# Mutating a nanobody against an AraC family regulator

The target is an AraC family transcriptional regulator from Listeriaceae.

Target sequence: PKKEAATSSKTSGEHKEIKQAIRYIKKNIHRSITLEEVANHVYLSPFYLSKLFKNELNINFINYVNEQKMLYAKEQLEKSDWAVHTIAKNLGFSRASYFCKVFKKEFKMTPKEYRDSLK

Starting nanobody, numbered sequentially along the chain: QVQLQESGGGLVQAGGSLRLSCTASGRTSRIYAMGWFRQAPGKEREFVATVRLVSGITDYADSVKGRFTISRDNAKNTVYLQMNSLKPEDTAVYYCAASRAVSGSSASPYAYWGQGTQVTVSS

Modelled complex:
Amino acid sequence: PKKEAATSSKTSGEHKEIKQAIRYIKKNIHRSITLEEVANHVYLSPFYLSKLFKNELNINFINYVNEQKMLYAKEQLEKSDWAVHTIAKNLGFSRASYFCKVFKKEFKMTPKEYRDSLK
Amino acid sequence: QVQLQESGGGLVQAGGSLRLSCTASGRTSRIYAMGWFRQAPGKEREFVATVRLVSGITDYADSVKGRFTISRDNAKNTVYLQMNSLKPEDTAVYYCAASRAVSGSSASPYAYWGQGTQVTVSS
């Protein structure tokens, strides 16, 4: 049973599904993650889960996932010598060029520049 | 394991300014958001400001909008709270907080907290 958007506040239920969704995203950060699969995991429609992220967290689902992946990438650039394309692949990006574009947008430098700045 | 250290609190006259700093140490690369909460004597801890460390998106309590500015310096693992036009009702212990999961005005998702720094605004 899936829960559609409600007209009233559901503090305990919304916190539960958001917590479960976040936990699932972090557990599966190493691959592509879709709105549909996370919604199914927390027993909500994709539409309702999307509205929960916007209404409760002030961020759309895809942007949230990408922000979490960028934090993981930052950690791997700091703590490993893995090639940038390997980090991107291990985060579910099919194209390293797209990963680098997203990273640069968020951190104002490329992954290589970031790693070099840690010296 | 994340440790948060606040600094910059003190006594200031109404209308004045203070800048608080919070430096994170430990496993800081996983921090999603950092923010500030405050607690006056006899009152519940209340949200002040938060910033998402990747995007830089901020949010503020209505009572401080236009007067307080949160910013981040990711290279130093530090967030700042610039407090201008201070009022006696801003007097409180200010706590730095960090979350690995969300940003928001609720305290419960913030797993890491500093010891607090006292801000006192005299009239």

All structures and mutation effects described here are computed predictions, not measurements.

## 1. S29G

The S29G mutant ranks worse than the starting nanobody, which remains the parent sequence. Ser29, in the binder's CDR1, rests against target Glu75, whereas the glycine mutant cannot be placed reliably. Removing the side chain may both sacrifice that contact and loosen the loop.

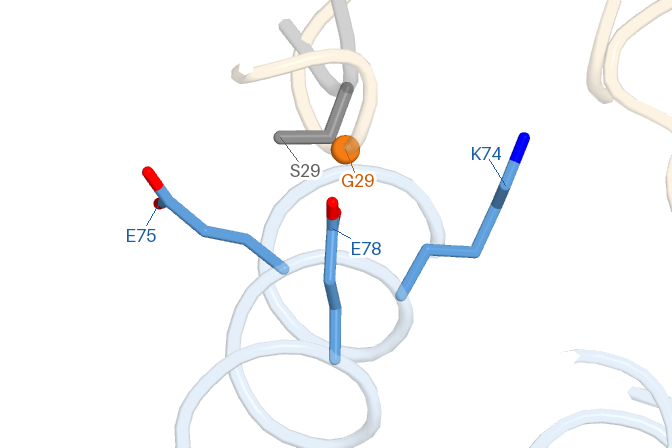
S29G near target Lys74, Glu75 and Glu78, with the old side chain gray, the new residue orange and the target blue. In every panel, a dashed line is a polar contact in that particular model; the text goes by what most predictions agree on, which may be fewer bonds.

## 2. S29N, V54T and A101V

Together, S29N, V54T and A101V rank far worse. In the parent sequence, Val54 of CDR2 nestles among target Glu67, Met70, Leu71, Glu106 and Phe107, while Ala101 of CDR3 touches target Ile22. Threonine would bring a hydroxyl into a largely nonpolar contact, and valine might crowd position 101. The mutant's placement is uncertain, however, and none of the three mutations can be singled out.

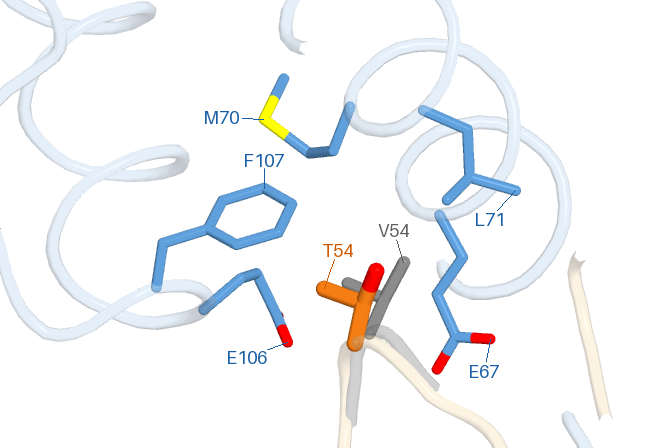
V54T superimposed on the parent complex, with target Glu67, Met70, Leu71, Glu106 and Phe107.

## 3. Y32F, A101S and V102F

The mutant carrying Y32F, A101S and V102F ranks far better and becomes the parent sequence. In CDR1, Phe32 preserves the packing against target Tyr64, Glu67 and Leu71 but gives up tyrosine's hydrogen bond to Glu67. In CDR3, Ser101 keeps a backbone hydrogen bond to target Tyr64 and loses the Ile22 contact, while Phe102 presents a larger hydrophobic face to target Leu57.

Nearby, binder Arg30 gains packing with target Leu71 and Tyr72, and binder Ser103 gains a hydrogen bond to the Leu57 backbone. Both loops may be seated better, although the credit belongs to the mutations as a group.

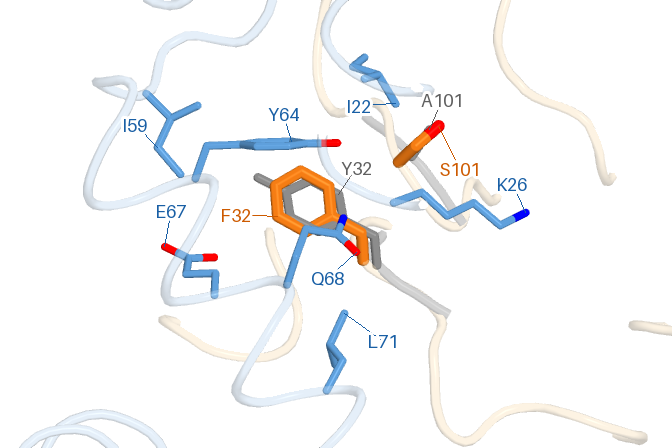
Y32F and A101S among target Ile22, Tyr64, Glu67 and Leu71.

## 4. F102K

With F102K, the nanobody ranks far worse. The binder's Phe102 ring lies against target Leu57, and no dependable arrangement emerges with lysine. A flexible, charged side chain is probably a poor cover for this hydrophobic residue.

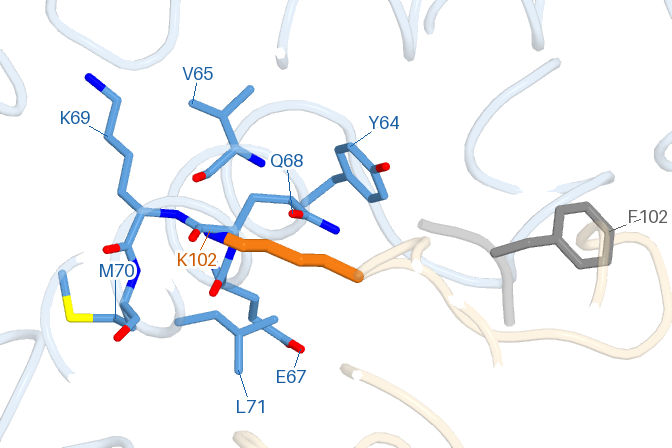
F102K overlaid on the parent complex, with target Tyr64, Glu67, Gln68 and Leu71 drawn.

## 5. S103M

S103M ranks far worse than the parent sequence. Ser103 of CDR3 hydrogen-bonds to the backbone of target Leu57, an interaction that requires a close approach. Methionine is longer and has no hydroxyl, which may explain why the mutant lacks a well-defined position on the target.

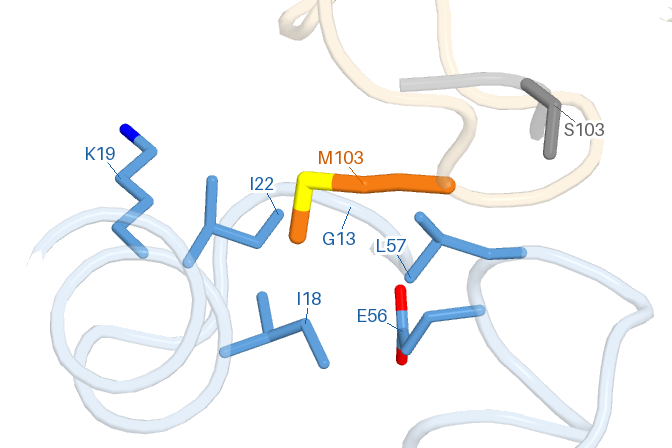
S103M superimposed on the parent complex near target Ile18, Ile22, Glu56 and Leu57.

## 6. R52Y

The CDR2 mutation R52Y ranks far worse. Binder Arg52 hydrogen-bonds to the backbone of target Asn58, lies along Ile59 and Glu67, and forms a salt bridge with that glutamate. The mutant's contacts are unresolved. Tyrosine could supply packing, but it probably cannot replace arginine's charge and flexible reach.

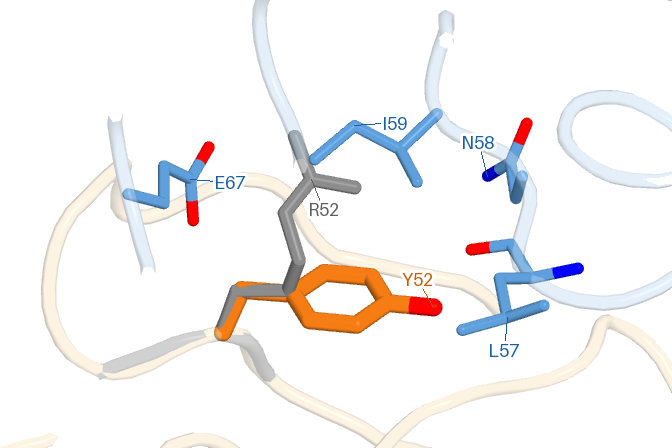
R52Y overlaid on the parent complex beside target Leu57, Asn58, Ile59 and Glu67.

## 7. S29R

Introducing S29R makes the design rank far worse. In the current parent sequence, Ser29 both touches and hydrogen-bonds to target Glu75. Arginine might seem a natural partner for glutamate, yet no convincing complex results. Taken with the glycine mutant, this suggests a preference for a small polar side chain.

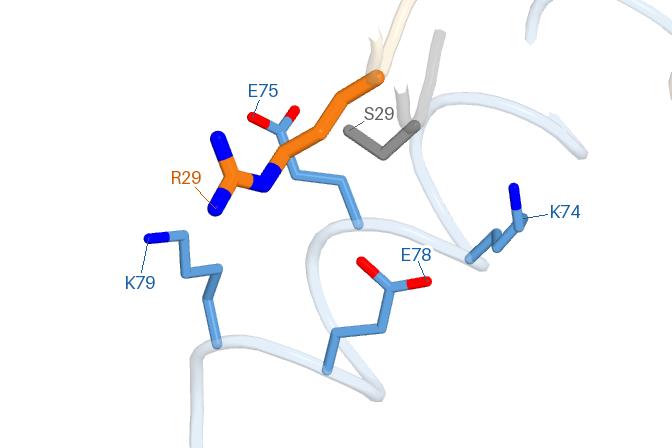
S29R beside target Lys74, Glu75, Glu78 and Lys79.

## 8. R52Y, V54G and S108R

The combination of R52Y, V54G and S108R ranks far worse. It removes the binder's Arg52 charge, the Val54 side chain that meets target Leu71 and Phe107, and the CDR3 serine that hydrogen-bonds to target Glu14. No new contacts can be assigned with confidence. Since R52Y is damaging alone, this mutant says little about the other two mutations.

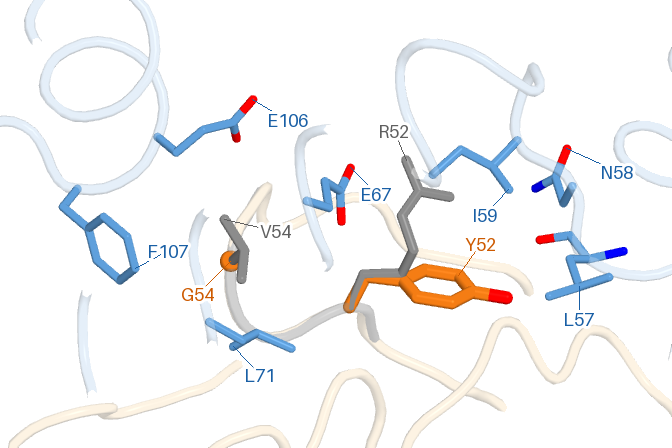
V54G and R52Y superimposed on the parent complex, with target Asn58, Ile59, Glu67, Leu71 and Phe107.

## 9. R30D

The R30D mutant ranks far worse. Arg30 of CDR1 stretches across target Leu71, Tyr72 and Glu75, making a hydrogen bond to the tyrosine and a salt bridge to the glutamate. Aspartate leaves the complex poorly defined, plausibly because it is too short to cover this surface and repels Glu75.

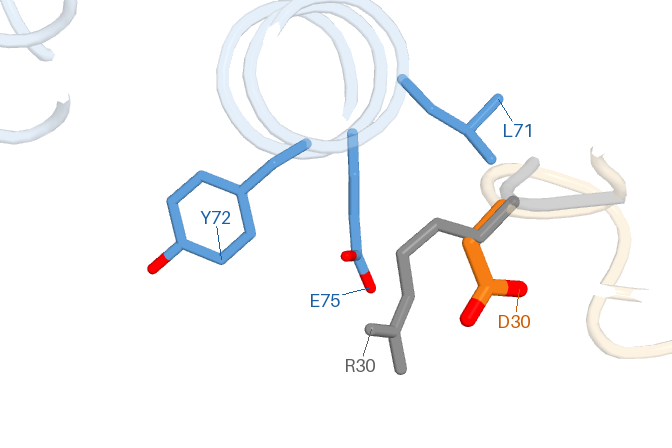
R30D facing target Leu71, Tyr72 and Glu75.

## 10. F102Y

F102Y ranks better and is carried forward in the parent sequence. Binder Tyr102 leans on target Leu57 just as phenylalanine does, so this contact does not explain the gain. The added hydroxyl may suit a partly exposed ring edge, but it has no identified hydrogen-bond partner on the target.

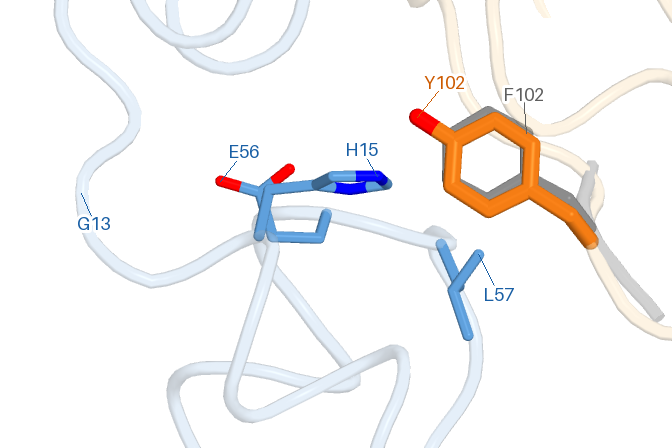
F102Y with target Gly13, His15, Glu56 and Leu57.

## 11. F32Y, V54I and P109D

Combining F32Y, V54I and P109D gives a mutant that ranks far worse. Locally, each appears productive: binder Tyr32 recovers its hydrogen bond to target Glu67, Ile54 reaches target Phe107, and Asp109 of CDR3 forms a hydrogen bond to target His15 and a salt bridge to Lys19.

The nanobody shifts, however. Its Arg52 loses the salt bridge to target Glu67 and trades the Asn58 backbone for that of Leu57, while its Ser55 loses a hydrogen bond to Glu67. These CDR2 losses may outweigh the new contacts.

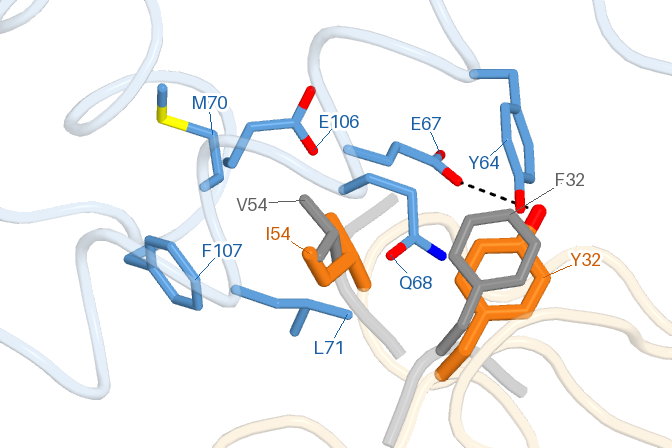
V54I and F32Y among target Tyr64, Glu67, Leu71, Glu106 and Phe107.

## 12. S55L, R100I and S106E

With S55L, R100I and S106E, the design ranks far worse. In the parent sequence, Ser55 hydrogen-bonds to target Glu67, the Arg100 backbone bonds to target Gln68, and Ser106 has no persistent contact. Leucine cannot reproduce serine's bond, which is one possible cause, but the mutant has no reliable orientation and the two CDR3 mutations may also contribute.

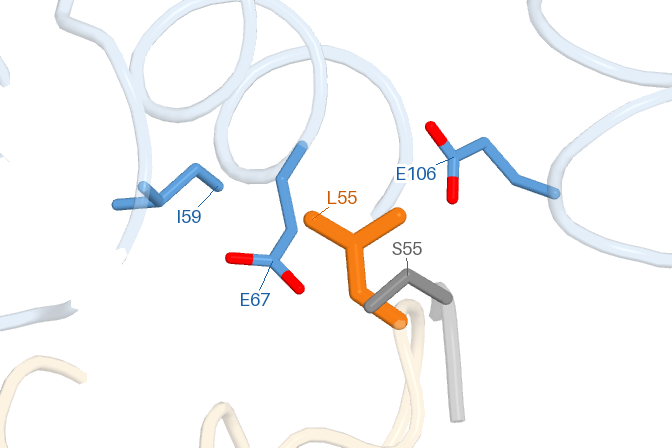
S55L near target Ile59, Glu67 and Glu106.

## 13. T58Q, R100S and Y102V

The triple mutant T58Q, R100S and Y102V ranks far worse. Binder Thr58, in CDR2, only grazes target Asn58, and glutamine finds no lasting partner. Binder Ser100 forms hydrogen bonds to target Lys26, and Val102 still meets target Leu57.

The nanobody moves, bringing its Val54 against target Met70. Its Arg30 loses both the packing with target Leu71 and the bond to Tyr72, and its Arg52 releases the target's Asn58 backbone. Changes in one region thus seem able to disturb contacts in another.

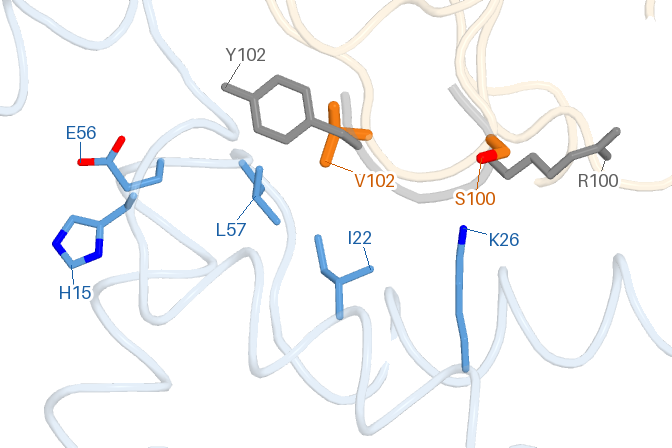
R100S and Y102V with target His15, Ile22, Lys26, Glu56 and Leu57.

## 14. F32Q, V54R and S105Y

F32Q, V54R and S105Y jointly rank far worse. Binder Phe32 and Val54 both press against target Glu67 and Leu71, whereas Ser105 of CDR3 has no consistent partner. Making two hydrophobic residues polar or charged probably disrupts their shared patch, although the mutant's geometry is uncertain and the effects cannot be separated.

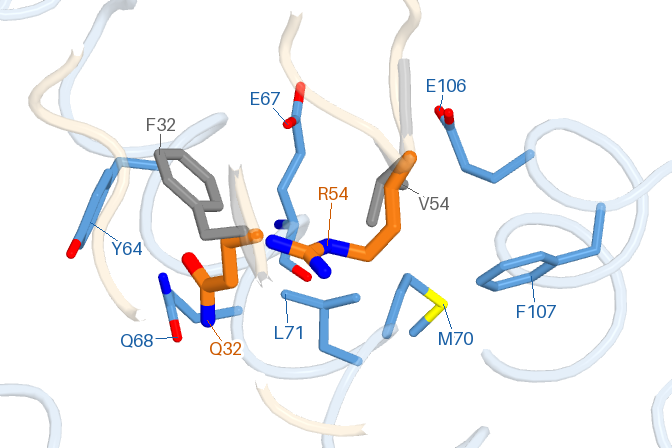
V54R and F32Q overlaid on the parent complex, with target Tyr64, Glu67, Leu71 and Glu106.

## 15. S55D

On its own, S55D ranks far worse. The binder's Ser55 can donate a hydrogen bond to target Glu67, while aspartate would set a negative charge beside that carboxylate. Repulsion is a likely reason that no clear binding mode is predicted.

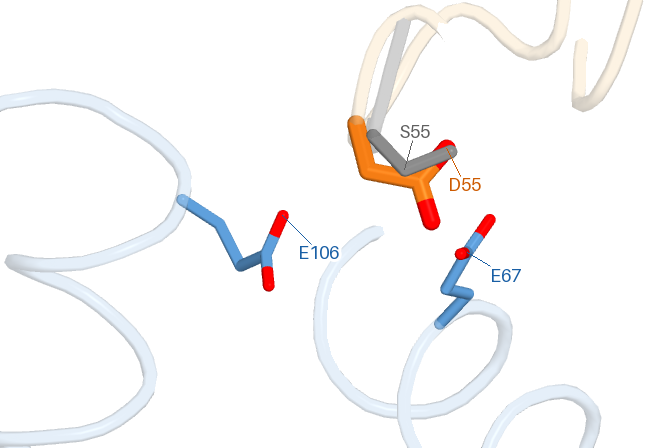
S55D superimposed on the parent complex beside target Glu67 and Glu106.

## What the target wants from a binder

The best design carries Y32F, A101S and V102Y, and it ranks far better than the starting nanobody, with a confidently predicted interface.

Final sequence: QVQLQESGGGLVQAGGSLRLSCTASGRTSRIFAMGWFRQAPGKEREFVATVRLVSGITDYADSVKGRFTISRDNAKNTVYLQMNSLKPEDTAVYYCAASRSYSGSSASPYAYWGQGTQVTVSS

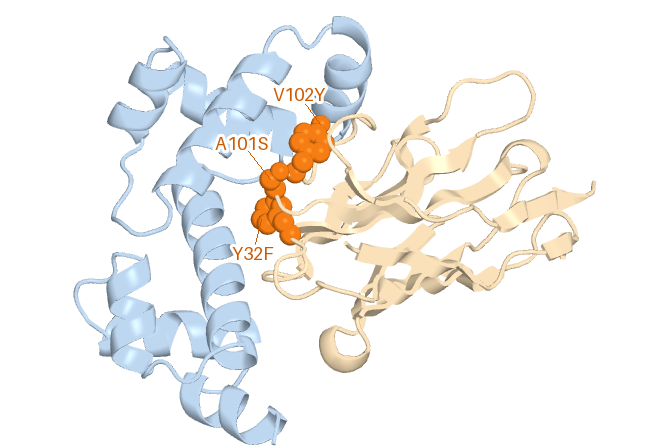
The final complex, with the target pale blue, the binder pale orange and the mutated side chains as orange spheres.

The predictions favor hydrophobic packing flanked by well-matched polar groups. Binder Phe32 and Val54 share the surface around target Leu71, and an aromatic residue at binder position 102, preferably tyrosine, covers target Leu57. Arginines at binder positions 30 and 52 pair with target Glu75 and Glu67, respectively, while serines at 29, 55 and 103 hydrogen-bond to target Glu78, Glu67 and the Leu57 backbone. Binder positions 100 and 101 contribute through their backbones. The preferences at 32 and 54 are less certain, because those positions change only alongside others.

The predictions disfavor acidic residues facing the target's glutamates, lysine at binder position 102, and long side chains replacing the contacting serines. They also weigh against adding contacts at the expense of those made by the binder's Arg30, Arg52 and Ser55.